# Mutating a minibinder against a phage tail assembly chaperone

The target is a putative phage tail assembly chaperone from an uncultured Desulfobacter species.

Target sequence: MSEKTDVTLTINGTTLKFSVGSEDQERLIDELKTDSKVAPMHNFLTRTVDQESKEGLKPFLKMPAAVMQIGEKVVESSTPAIKITVGE

Starting binder, the first template: DKRRKVTVELELKDDEDYEEAYQALLVSLFDFLLYRLQQVEDDEELERRIIRKIRMLLEWMDPEERKKHEEIFRKALEERKKEKEAKKKQ

Computed backbone of the complex, before any changes:
């Protein structure tokens, strides 16, 4: 069963909440193409945002740079840490 | 039902450097796929699909990031192979 992560993101005092599962990240990866990056990220954010945060997200969805920055942070936050130790 | 919870701050940059965010995204997705790969047990089809996606992400990385992450990936595959061989000897 997929593991879910609840991400609470604060942007300049605005709080947005997301619920992210493995299937959400896999779909994002499958949609990414060399010439299509913002649209897959836009879709990822709209799929994972909690209902109460949808209105707060809308202004950022109009800004590609914001979509990419927010989306990257949500993806990073939803990934468990992997420790790979070189030489030890 | 224990769900992982993370709280993080983000300061949006006025910088329109889309490529920097994209490269960071590729690294984060690479980390996600490595995590998934370490959890695959006896599903060779899933393992191959995850590996293929990791290689796809590596191809899109900038040269320095790609070189670094190819080494991480190579070591992860070696460790996984050793674990499989150890299980066969049992």
């Amino acid at each position: 069963m997929s593991e879910k992560t609840d991400v609470t993101l604060t942007i300049n005092g605005t709080t947005l909440k997301f619920s992210v599962g493995s299937e959400d990240q896999e779909r994002l990866i499958d949609e990414l193409k060399t010439d299509s990056k913002v649209a897959p990220m836009h879709n990822f954010l709209t799929r994972t945002v909690d209902q109460e945060s949808k209105e707060g997200l809308k202004p950022f969805l109009k800004m590609p740079a914001a979509v990419m920055q927010i989306g990257e942070k949500v993806v990073e936050s939803s990934t468990p840490a992997i420790k790979i130790t070189v030489g030890e | 039902d224990k769900r992982r919870k993370v709280t993080v701050e983000l300061e949006l940059k006025d910088d329109e450097d889309y490529e920097e965010a994209y490269q960071a995204l590729l690294v984060s997705l690479f980390d996600f796929l490595l995590y998934r790969l370490q959890q695959v047990e006896d599903d060779e089809e899933l393992e191959r699909r995850i590996i293929r996606k990791i290689r796809m992400l590596l191809e899109w990385m900038d040269p320095e990031e790609r070189k670094k992450h190819e080494e991480i990936f190579r070591k992860a595959l070696e460790e996984r192979k050793k674990e499989k061989e150890a299980k066969k000897k049992q």

All structures and binding outcomes here are computer predictions, not measurements.

## p.Lys13Glu, p.Tyr35Pro

Binder Lys13 hydrogen-bonds through its backbone to target Gln69, while helical Tyr35 touches target Glu3, Pro80 and Ile82. What happens when both change?

The pair is expected to hurt badly, leaving no reliable pose. Proline probably disrupts the helix, though neither mutation is isolated.

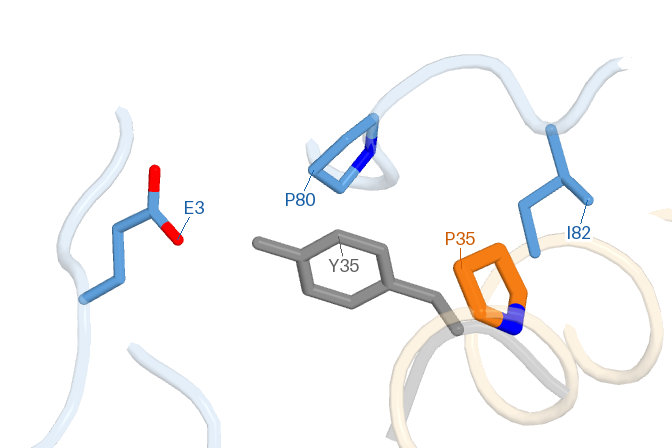
p.Tyr35Pro overlaid on the template's pose near target Glu3, Pro80 and Ile82, with old side chain gray, new orange and target blue. Throughout, dashed lines are the polar contacts of just the one model drawn; the text counts only contacts that most of the models share.

## p.Arg3Lys, p.Val8Ile

On the binder's strand, Arg3 salt-bridges target Asp6, and Val8 pairs with target Thr8 and Thr10. Do similar side chains serve?

They are expected to hurt severely. No dependable pose emerges, and the contacts do not explain why.

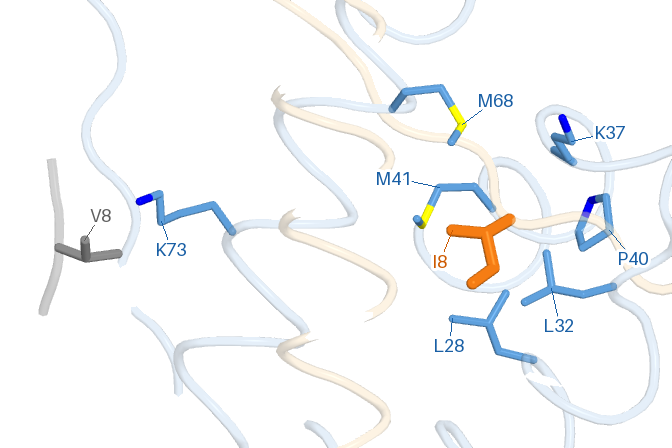
p.Val8Ile overlaid on the template's pose, with target residues including Met41, Met68 and Lys73.

## p.Leu10Asp, p.Ala24Lys

Strand residue Leu10 contacts target Leu9, Ile11, Gln69, Ile70 and Lys73; helical Ala24 meets target Glu72. How do charges fare here?

Predicted binding hardly moves. Asp10 keeps its backbone pairing and salt-bridges target Lys73, perhaps offsetting lost packing. Lys24 still touches target Glu72.

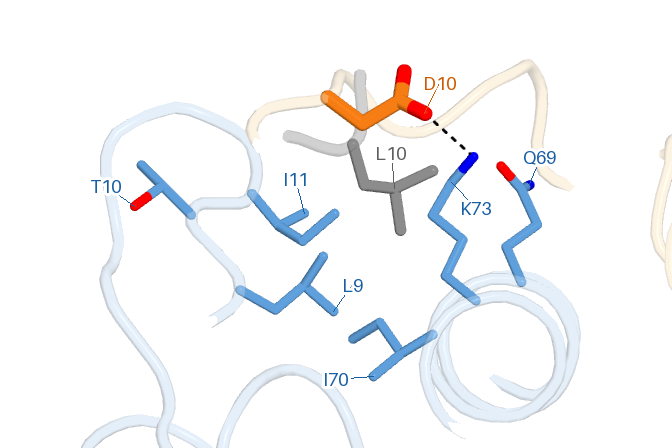
p.Leu10Asp beside target Ile11, Ile70 and Lys73.

## p.Leu10Ala, p.Tyr22Phe, p.Trp60Met, p.Ile72Leu

Leu10 shrinks, alongside changes to Tyr22 (against target Lys37 and Met68), Trp60 (against target Leu32 and Lys33) and Ile72 (grazing target Ile84). What follows?

No real change is expected. Phe22 and Met60 keep their partners, and Leu72 has none. Ala10 loses most packing but stays paired, suggesting its backbone matters more.

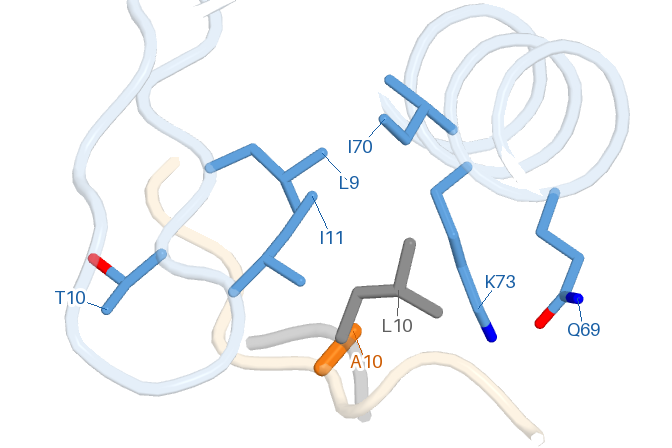
p.Leu10Ala near target Leu9, Ile11 and Ile70.

## p.Val8Ala, p.Leu10Ala

Both strand side chains rest on target Leu9 and Lys73. What does trimming them together do?

The expected effect is neutral. Packing thins, but backbone bonds to target Thr8 and Thr10 persist, probably holding the strand.

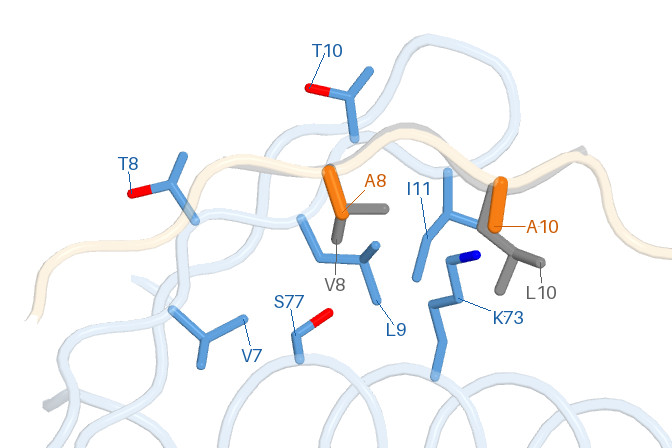
p.Val8Ala and p.Leu10Ala along target Thr8, Leu9 and Thr10.

## p.Leu10Lys, p.Leu12Pro, p.Leu29Phe

Leu10 changes with loop residue Leu12, which touches target Ile11, Phe60, Ala66 and Gln69, and helical Leu29, which touches target Leu28, Ile29 and Val75. What results?

This variant is expected to hurt. Phe29 adds target Leu32, but Lys10 loses its pairing and Pro12 leaves target Ile11 and Phe60. The strand's end probably loosens.

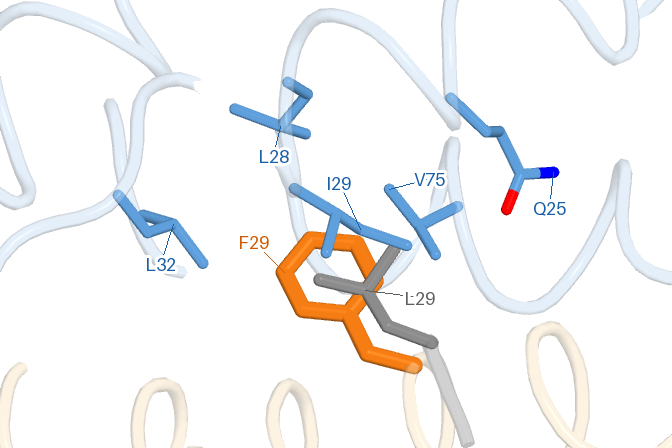
p.Leu29Phe among target Leu28, Ile29, Leu32 and Val75.

## p.Leu10Phe, p.Ala21Ile, p.Leu25Lys

Leu10 grows, while the first helix changes at Ala21 (on target Met68) and Leu25 (on target Met41, Glu72 and Val75). How does binding respond?

Expect the combination to hurt greatly. Phe10 keeps its contacts and Ile21 gains some, but Lys25 retains only target Met41. Charge in a greasy patch is the likeliest cause.

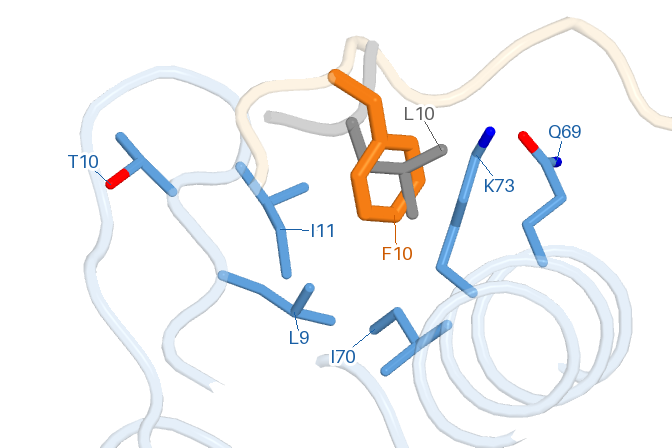
p.Leu10Phe against target Leu9, Ile11 and Ile70.

## p.Glu9His, p.Tyr22Leu, p.Leu29Lys, p.Phe32Met

Glu9 grazes target Thr10, Tyr22 meets target Lys37, and Leu29 and Phe32 flank target Ile29. What comes of replacing them all?

The set is expected to hurt heavily, with no credible pose. Burying Lys29 among hydrophobic residues may be responsible.

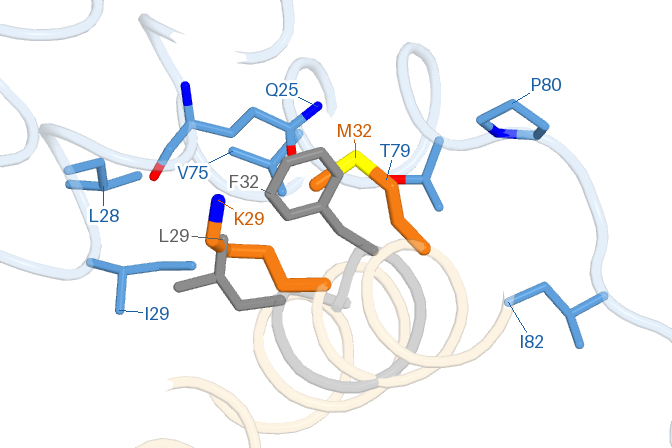
p.Leu29Lys and p.Phe32Met overlaid on the template's pose near target Gln25, Ile29 and Val75.

## p.Thr7Asp, p.Leu25Gln, p.Leu29Phe, p.Phe32Gln

Thr7 touches target Thr8, Leu25 and Leu29 share target Val75, and Phe32 covers target Gln25 and Ile29. How does a more polar face perform?

It is expected to hurt sharply, and its placement becomes uncertain. The glutamines plausibly strip the helix of hydrophobic grip.

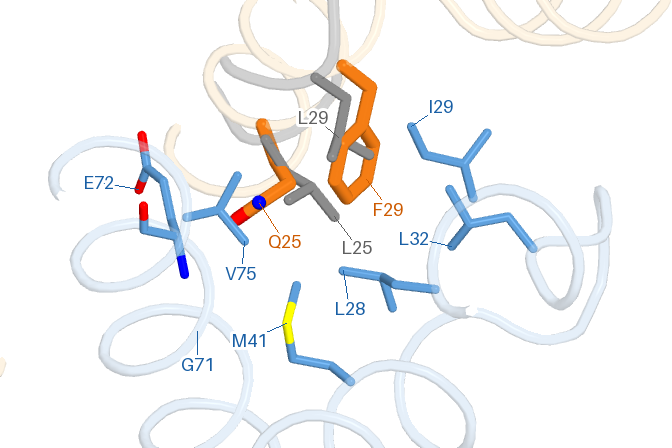
p.Leu29Phe and p.Leu25Gln near target Leu32, Met41 and Val75.

## p.Lys2Ile, p.Met56Arg

Lys2, early in the strand, has no lasting target contact; Met56, in the second helix, brushes target Ile29. Do these positions matter?

The pair is expected to help and becomes the template. Ile2 pairs with target Lys4, and Arg56 hydrogen-bonds to the backbone of target Ile29. Isoleucine suits strands and arginine reaches far, so either could contribute.

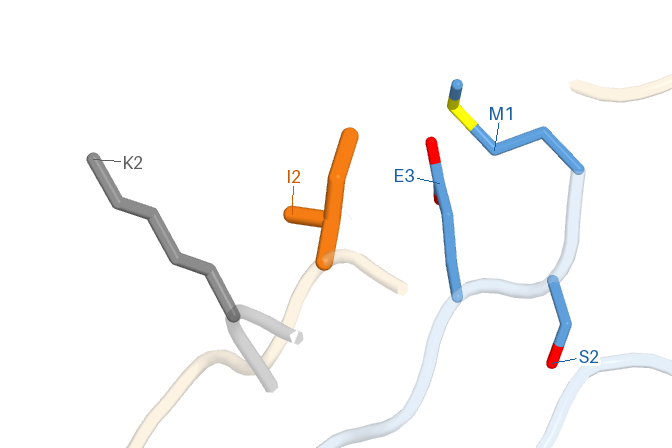
p.Lys2Ile near target Met1, Ser2 and Glu3, with the old binder overlaid on the new pose.

## p.Ile2Leu, p.Leu10Ala, p.Lys13Ser, p.Tyr22Leu

Ile2, Leu10 and Lys13 make backbone bonds to target Lys4, Thr10 and Gln69, respectively; Tyr22 rests on target Lys37 and Met68. What do these swaps do?

Predicted binding holds level. Leu2 loses its bond, which therefore seems dispensable, while Ala10 and Ser13 keep theirs. Leu22 preserves the packing, apparently needing no ring.

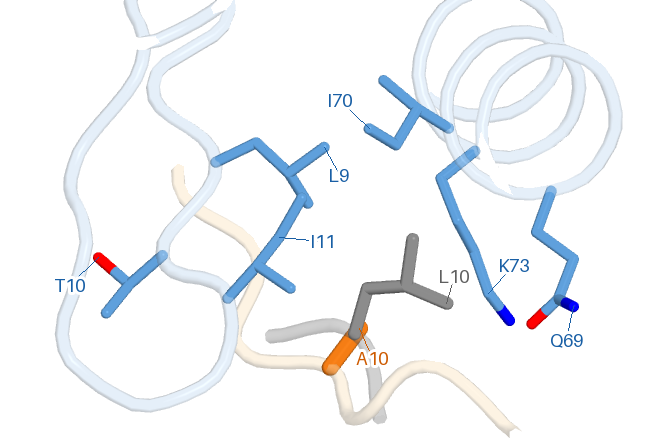
p.Leu10Ala beside target Thr10, Ile11 and Lys73.

## p.Asp1Ser, p.Arg4Lys, p.Gln23Asn, p.Arg49Lys

Arg4 pairs with target Lys4 and Asp6 and bonds to target Thr5, Ser77 and Ser78. The others make little or no contact. What is the effect?

Little difference is expected. The binder's new Lys4 stays paired and instead bonds to the backbone of target Thr79, perhaps compensating.

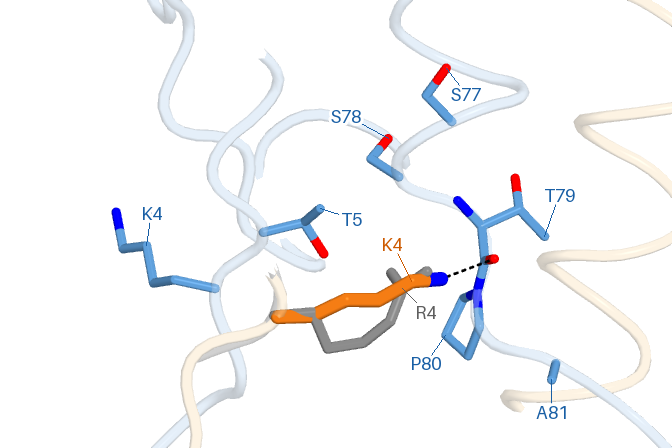
p.Arg4Lys near target Thr5, Ser78 and Thr79.

## p.Leu12Gln, p.Ala21Gly

Leu12 lies against target Ile11, Phe60 and Ala66, and Ala21 against target Met68 and Gln69. Can glutamine and glycine stand in?

Together they are expected to hurt. Gln12 bonds to target Asn12 but abandons target Phe60 and Ala66, and Gly21 loses its packing. Reduced hydrophobic contact or a floppier helix could explain it.

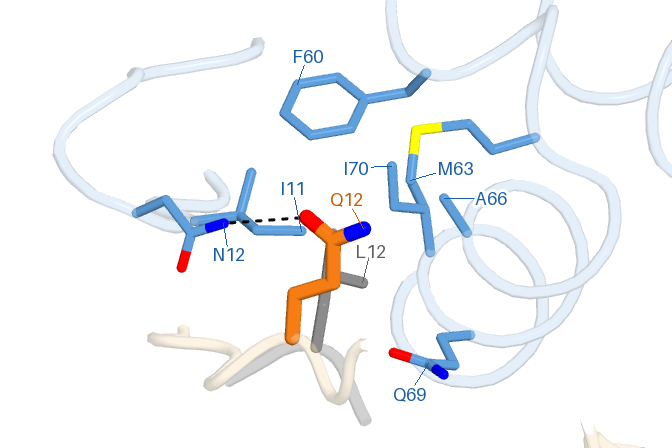
p.Leu12Gln near target Ile11, Asn12 and Phe60.

## p.Glu9Gln, p.Ala24Val

Glu9 skims target Leu9 and Thr10, and Ala24 touches target Glu72. Does losing charge and adding bulk matter?

The prediction is essentially unchanged. Both keep their partners, suggesting tolerant positions.

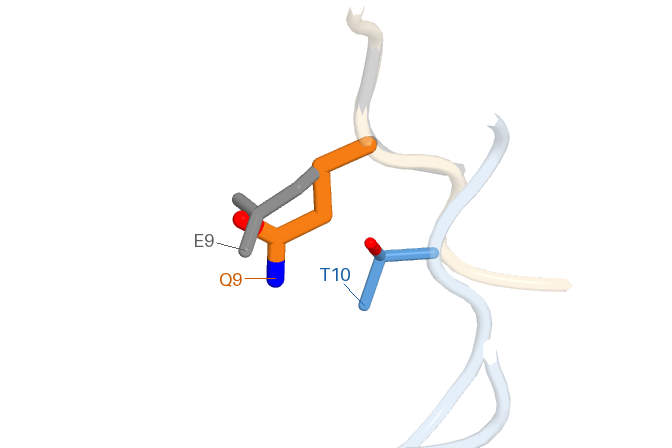
p.Glu9Gln beside target Thr10.

## p.Arg4Gln, p.Thr7Leu, p.Lys75Phe

Arg4 bonds to target Ser77 and Ser78, Thr7 touches target Thr8, and third-helix Lys75 grazes the target's tail around Ile84. How does this variant compare?

Neither help nor harm is expected. Gln4 loses those bonds but stays paired, Leu7 keeps its contact, and Phe75 settles on target Ile84. Gains and losses may cancel.

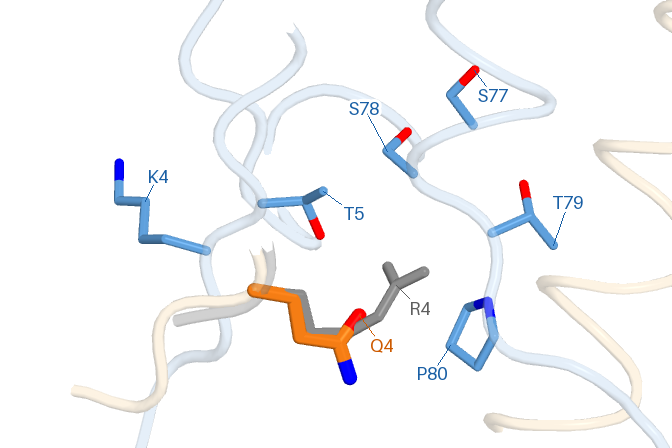
p.Arg4Gln near target Thr5, Ser77 and Ser78.

## p.Tyr18Met, p.Tyr22Phe, p.Lys75Met, p.Lys82Arg

Tyr18 touches target Val38 and Met68, Tyr22 touches target Lys37 and Met68, Lys75 skims the tail, and Lys82 is free. What happens?

This set is expected to help, and it is carried forward. Met18 trades target Val38 for Pro64 and Ala65, where its flexible, nonpolar chain may fit better. The others add no firm contacts, though credit remains shared.

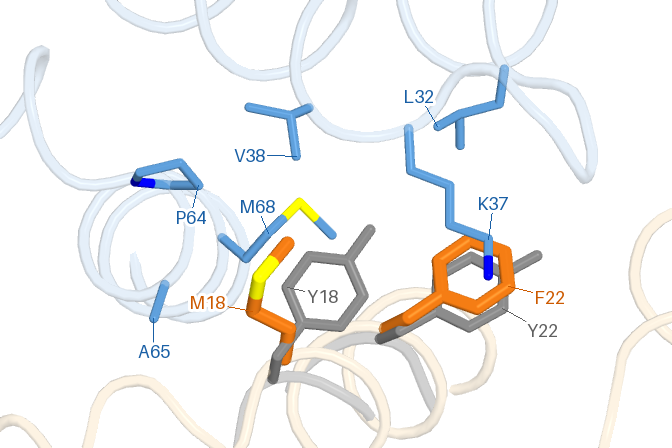
p.Tyr18Met and p.Tyr22Phe near target Lys37, Pro64, Ala65 and Met68.

## p.Asp1Ser, p.Asp31Phe, p.Trp60Met

Asp1 brushes target Ser2, helical Asp31 grazes target Thr79 and Ile82, and Trp60 covers target Leu32, Lys33 and Thr34. Where do these mutations lead?

They are expected to help, giving a new template. Met60 releases target Leu32, Phe31 packs against target Ile82, and binder Met75 and Ala76 engage target Ile84. The other two mutations appeared in neutral variants, hinting that Phe31 helps secure the hydrophobic tail.

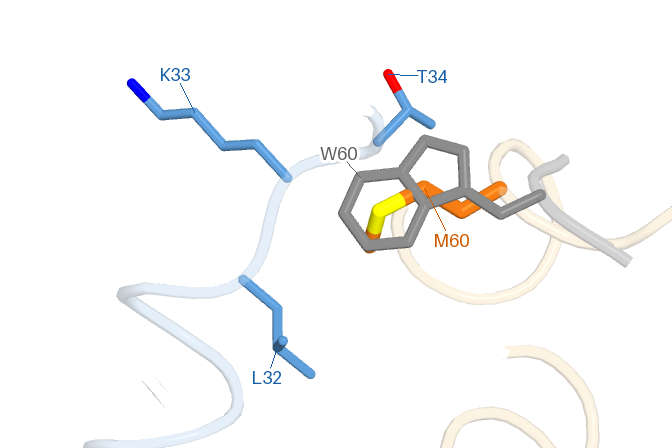
p.Trp60Met beside target Leu32, Lys33 and Thr34.

## What the target wants

That last template is the best overall, with a confidently modelled interface and much better predicted binding than the start.

Final binder: SIRRKVTVELELKDDEDMEEAFQALLVSLFFFLLYRLQQVEDDEELERRIIRKIRRLLEMMDPEERKKHEEIFRMALEERKREKEAKKKQ

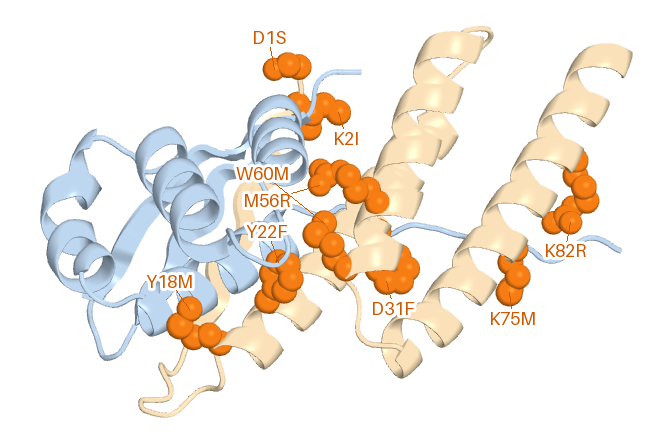
The final complex, target pale blue and binder pale orange, with mutated side chains as orange spheres.

The predictions favor a binder strand paired with target Lys4 through Thr10. Side chains at binder positions 4 and 10 can vary, but keeping Arg3 and Val8 is prudent, since even conservative changes to the pair fare badly.

They also favor hydrophobic side chains at binder Leu12, facing target Phe60, and at Leu25, Leu29 and Phe32, covering target Met41, Val75 and Ile29. Supporting roles appear to suit nonpolar Met18 by target Pro64, Phe31 and Met75 on the target's tail, and Arg56 reaching the backbone of target Ile29.

Avoid polar or charged residues at binder positions 12, 25, 29 and 32, proline at 12 or 35, and glycine at 21. Each of these warnings is inferred from mutations made in combination.